The target is the UPF0251 protein SANA_04950 from Bacillota.

Target sequence: MPRPRKHRRIGQGPRFGAFGPDGHPDVENVILQLEEMESLRLMDLEHLDQQACAERMGISRTTFQRIYKIARQKVAESIIEGKRLLIEEACSCPQCQEKRNKSTRL

Starting minibinder sequence: SLPALFAELVARARKAAKKAVEKKAKELPPEKREAFRKRAQEVFENGIKNIESMVRSAGLEGEAMREMIQILLTVLIPYIYDNAAEFQ

All structures here are computed, and every effect on binding is a prediction drawn from the modelled interface, not a measurement.

## Q70K and L76I

Both substitutions fall in the binder's third helix, where Q70 rests against target L45 and L76 grazes target I79 and I80. The mutant's predicted grip is far looser than that of the parent sequence, the best design so far. It has no reliable placement on the target, so we cannot read its contacts. A charge beside a leucine, or a β-branched residue within a helix, could be responsible.

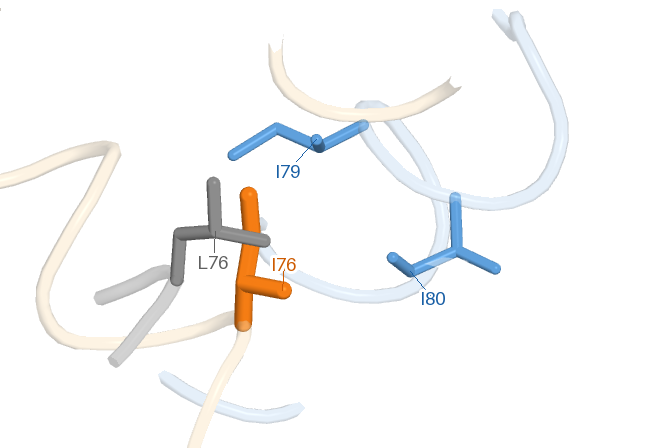
L76I near target I79 and I80, with the old side chain gray, the new one orange and target residues blue. These views use one predicted model apiece and draw its polar contacts as dashes; the text goes by what most predictions agree on, which may be fewer bonds.

## E63D and L76M

In the same helix, E63 has no consistent partner, while L76 skims target I79 and I80. Against the parent sequence, this mutant's computed binding is much worse. M76 meets both isoleucines more fully and binder M54 reaches target L85, but binder T74 leaves target D44. Aspartate's weaker helix preference may also matter, though the contacts hardly explain so large a drop.

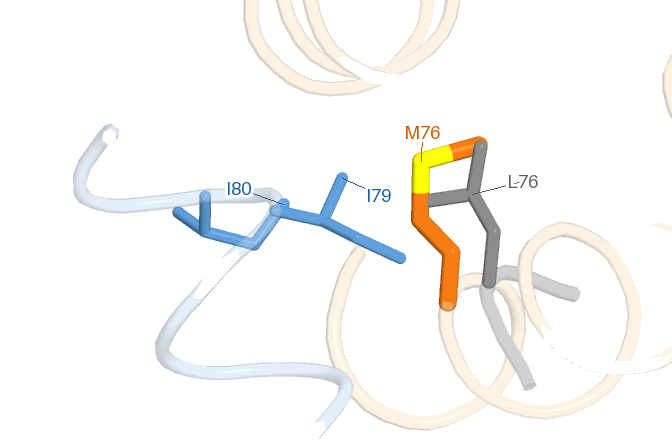
L76M beside target I79 and I80.

## I51A and L72I

Binder I51, in helix 2, and L72, in helix 3, both lean on target I79. Substituting them gives what is predicted to be a far looser binder, and no trustworthy complex emerges. Shortening one side chain and reshaping the other probably undermines the nonpolar seat for that isoleucine.

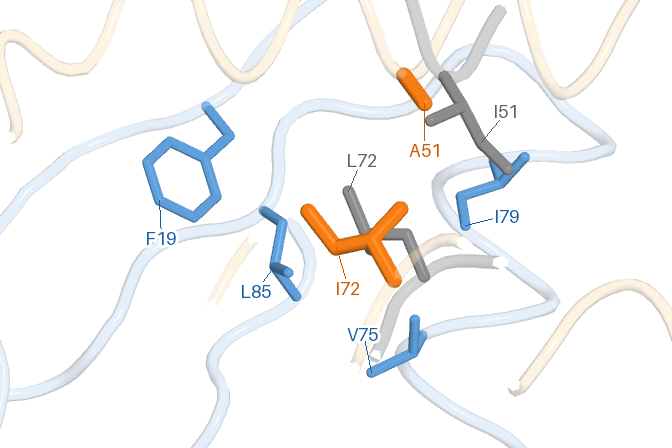
L72I and I51A around target F19, V75, I79 and L85.

## Q70I and L72M

Binder Q70 lies against target L45, and L72 against target I79. With these substitutions, the modelled complex seems more tightly bound, and the mutant becomes the parent sequence. I70 keeps the L45 contact, while M72 spans target I79 and F19. Binder M54 also gains target S78, and binder M68 gains target M37. Isoleucine plausibly suits a leucine better than polar glutamine does, and flexible methionine has extra reach, but we cannot divide the credit.

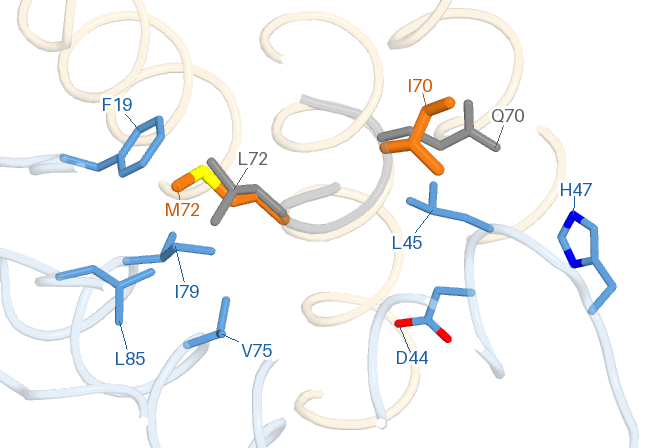
L72M and Q70I with target F19, L45 and I79.

## I70M and M72L

Binder I70 touches target L45, and M72 bridges target F19 and I79. Where both are substituted, predicted affinity slips. M70 still meets L45, but L72 reaches only I79, and binder M54 loses target S78. This supports a role for methionine's reach at 72, although position 70 changes too.

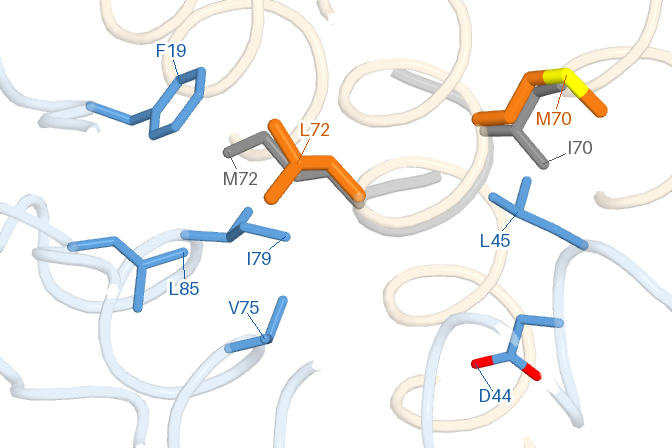
M72L and I70M with target F19, L45 and I79.

## K19A and V75A

Binder K19, in helix 1, has no regular target contact. Binder V75, in helix 3, nestles against target R72, V75 and A76. The mutant's modelled grip is about as tight as before, and the parent sequence stays. A75 retains only target V75, but binder M72 now touches that valine too, and binder L76 settles against target I80. Neighbours seem able to compensate for a smaller side chain.

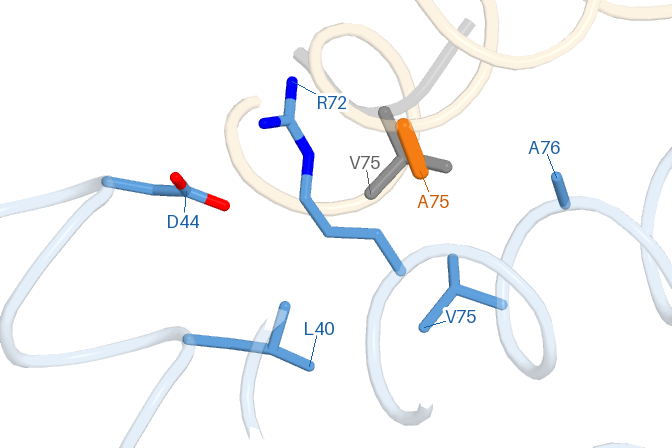
V75A facing target R72, V75 and A76.

## G47H and M54N

In binder helix 2, G47 brushes target I79, while M54 lies among target F19, G20, S78 and I79. Predicted binding is judged far worse than the parent's, and the mutant finds no dependable docking position. Short, polar asparagine is probably a poor replacement on this greasy patch, and histidine may crowd the space glycine leaves open.

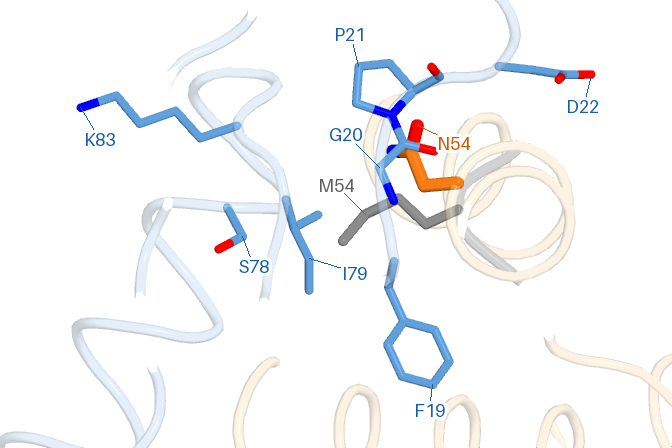
M54N near target F19, G20, S78 and I79, with the mutant laid onto the parent's pose.

## I51A and I70A

These substitutions trim binder I51, which contacts target I79, and binder I70, which contacts target L45. The result is expected to bind far more loosely. Each alanine only grazes its former partner, and closer contact from binder L76 to target I79 and I80 does not make up for it. Lost nonpolar surface is the likely cost.

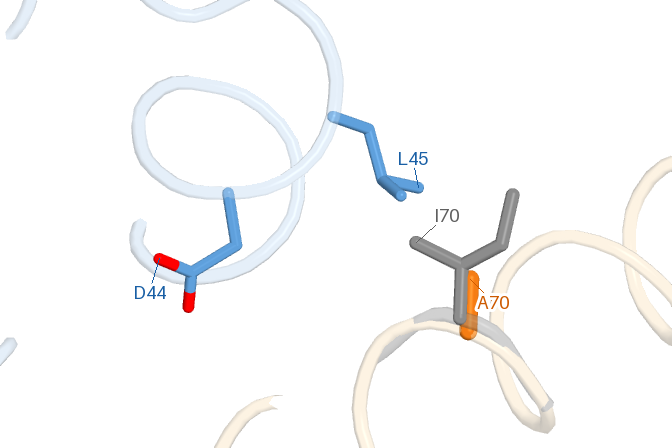
I70A beside target D44 and L45.

## E67D and V75S

In helix 3, binder E67 touches target L45, and binder V75 meets target R72, V75 and A76. The mutant complex seems about as tightly bound in the prediction, and neither substitution is kept. D67 holds L45, and S75 holds target V75 and A76. Binder M72 and L76 again make additional contacts, suggesting that 75 tolerates a small residue even when it is polar.

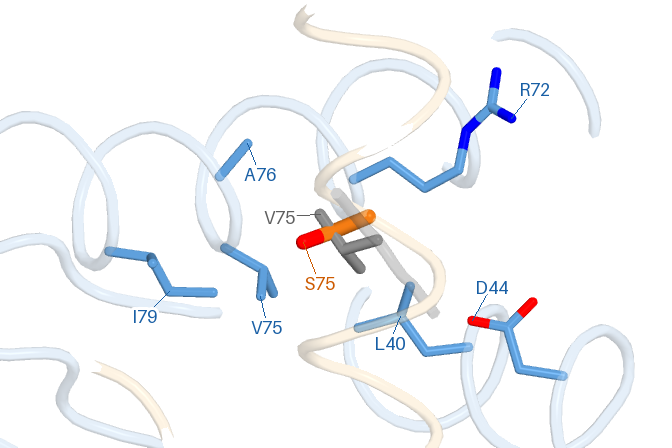
V75S facing target R72, V75 and A76.

## S57M and I71V

Binder S57, in helix 2, hydrogen-bonds to the backbone of target G20 and touches target D22. Binder I71, in helix 3, sits against target L40 and L45. With both replaced, computed affinity falls steeply. V71 keeps both leucines, but M57 lacks the hydroxyl and only skims G20 and D22. Binder S53 also loses its hydrogen bond to the D22 backbone, so weaker anchoring of this target loop is a likely cause.

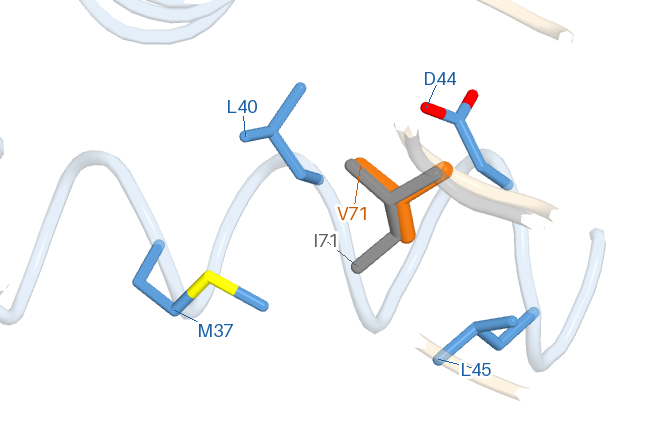
I71V near target M37, L40 and L45.

## V43I and V75L

Binder V43, in helix 2, lightly touches target I80, while binder V75 fits against target R72, V75 and A76. The mutant's predicted hold is far looser. I43 remains peripheral, and L75 keeps target R72 and V75 but loses A76. Since alanine and serine are tolerated at 75, leucine may be too bulky, though V43I could contribute.

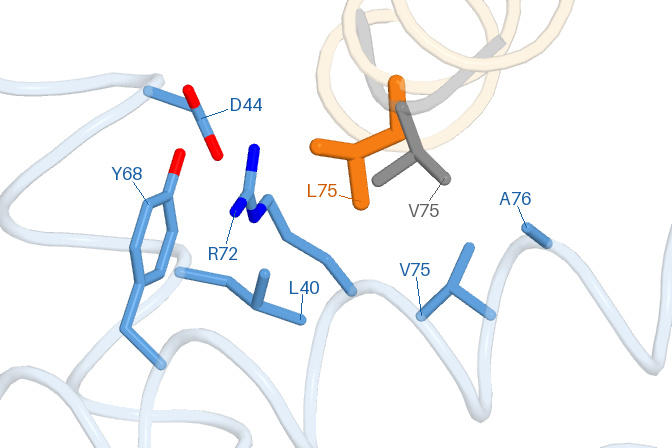
V75L among target L40, Y68, R72, V75 and A76.

## E67F and I70H

Binder E67 and I70 both contact target L45. Compared with the parent sequence, the mutant's modelled binding is worse. F67 spreads across target M37, R41 and L45, but H70 only brushes target D44, and binder I71 loses L45 as well. The ring's added contacts apparently cannot offset the loss of aliphatic cover on that leucine.

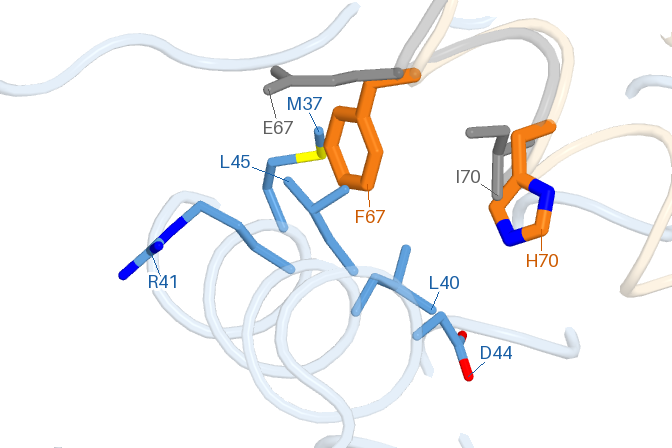
E67F and I70H around target M37, R41, D44 and L45.

## M54F and E67M

Binder M54 touches target F19, G20, S78 and I79, and E67 touches target L45. This pair yields a far looser predicted binder. M67 reaches target M37, R41 and L45, but the binder shifts, leaving F54 against target L85. Binder S53 and S57 lose their hydrogen bonds, and binder A58 leaves target F19. The rigid ring may fit poorly beside the target loop.

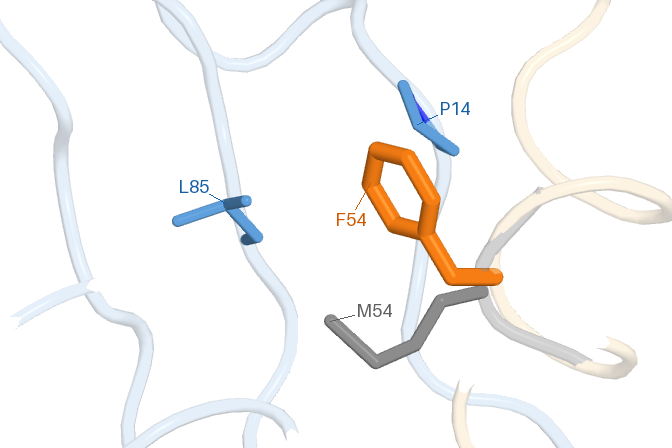
M54F with target P14 and L85, the parent laid onto the mutant's pose.

## P78A and Y79E

Late in helix 3, binder P78 rests on target R72, and Y79 on target A76 and I80. With both substituted, the computed complex seems just as tightly bound, and the parent sequence stands. A78 makes little contact with R72, while E79 keeps both of tyrosine's partners. Glutamate's methylene groups may supply enough surface here.

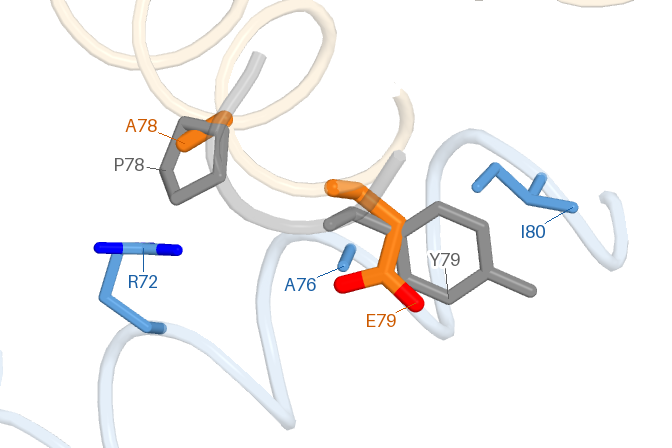
Y79E and P78A near target R72, A76 and I80.

## G47Y and L60F

Binder G47 just reaches target I79, and L60, in the loop after helix 2, lies against target F19. Where these rings are introduced, predicted affinity drops sharply. Y47 contacts target I79 and I80, F60 keeps F19, and binder M65 joins it there. These gains do not explain the result, but both mutants with a large residue at 47 fare badly, which hints at crowding.

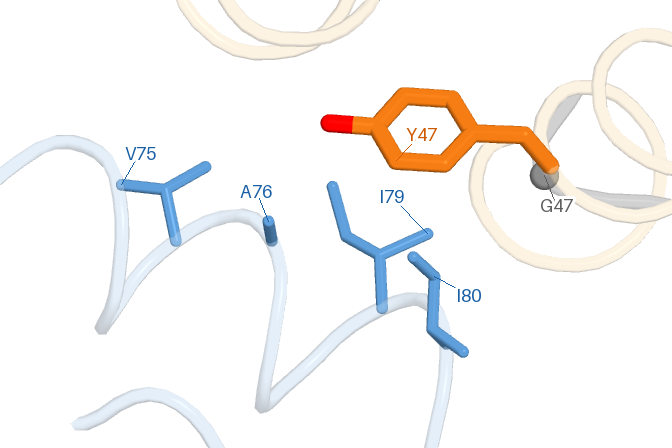
G47Y near target V75, A76, I79 and I80.

## L60W and M68I

Binder L60 touches target F19, and M68, in helix 3, touches target F19, M37 and I87. The mutant's expected grip is about the same, and it is not carried forward. W60 adds target G17 while I68 gives up I87, perhaps an even trade. A large ring can evidently fit at 60, which casts further suspicion on G47Y in the previous mutant.

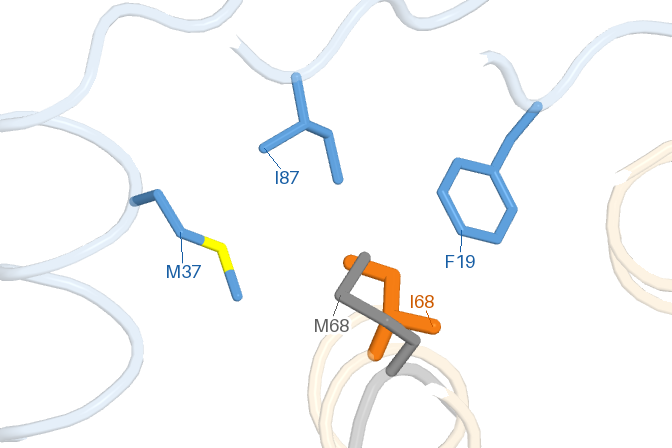
M68I with target F19, M37 and I87.

## M54F and V55M

In helix 2, binder M54 contacts target F19, G20, S78 and I79, while V55 skims F19. Binding is predicted to be worse than the parent's. M55 stays marginal, and F54 trades I79 for target P21 and G82. Binder S53 loses its hydrogen bond, and binder M68 loses target I87. Both M54F mutants break that bond, suggesting the ring disturbs the fit along the loop.

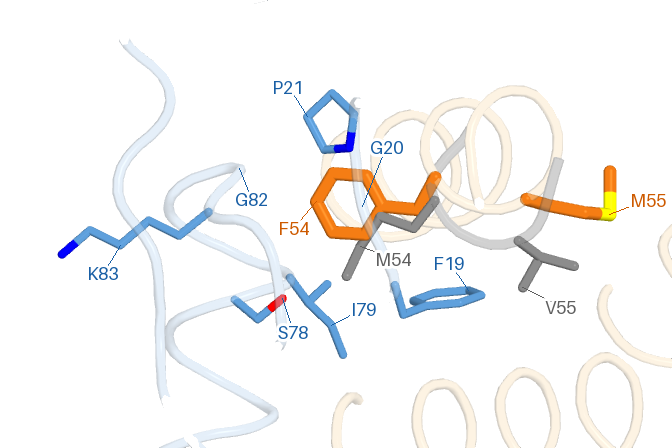
M54F and V55M near target F19, G20, P21, S78 and I79.

## E67K and P78Y

Binder E67 lies against target L45, and P78 against target R72. The mutant is predicted to be a tighter binder and becomes the parent sequence. K67 and Y78 keep the same partners, so contacts alone do not explain the gain. Tyrosine can stack against arginine, removing proline may steady the helix, and lysine may suit the acidic target D44 beside L45, but none of these effects is isolated.

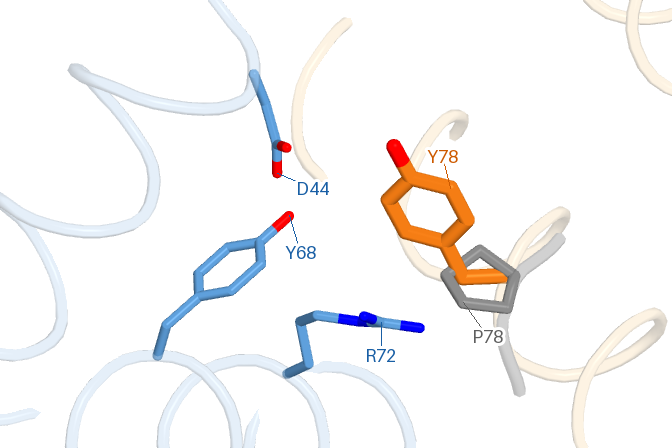
P78Y near target D44, Y68 and R72.

## The resulting design

The best design carries E67K, Q70I, L72M and P78Y. Its interface is modelled with confidence, and its predicted binding is far better than the starting design's.

Final sequence: SLPALFAELVARARKAAKKAVEKKAKELPPEKREAFRKRAQEVFENGIKNIESMVRSAGLEGEAMRKMIIIMLTVLIYYIYDNAAEFQ

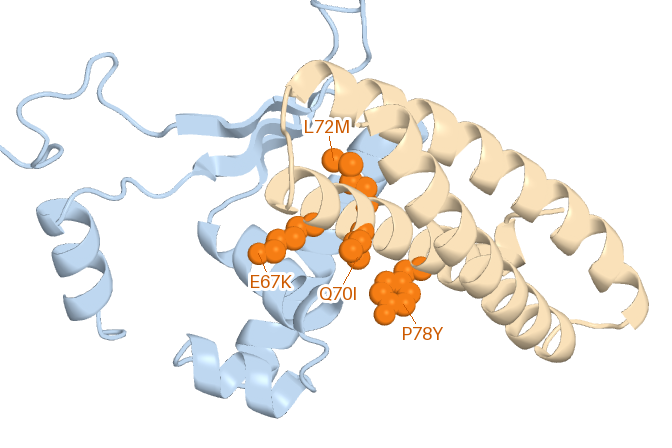
The whole final complex, with the target pale blue, the binder pale orange and side chains that differ from the start as orange spheres.

## What the target wants

The predictions favor nonpolar cover for target F19 and I79, supplied by binder I51, flexible methionines at 54 and 72, and A58, L60 and M68. They also favor aliphatic side chains at binder 70 and 71 against target L45, with I71 reaching target L40.

Polar contacts frame these patches. Binder N50, S53 and S57 hydrogen-bond to the backbones of target I79, D22 and G20, respectively. Binder R56 forms a salt bridge with target D22, and binder D82 with target R72. Lysine at 67 and tyrosine at 78 are favored as a pair, while 60 and 79 appear permissive and 75 accepts valine or something smaller.

Because every mutant combines substitutions, the warnings are inferences. The predictions argue against bulk at binder 47 or 75, alanine at 51, asparagine or phenylalanine at 54, losing the serine at 57, and replacing L76 or I70 with the residues tried. Above all, they disfavor gaining new contacts at the expense of the hydrogen bonds to the target loop or the close fit around target L45 and I79.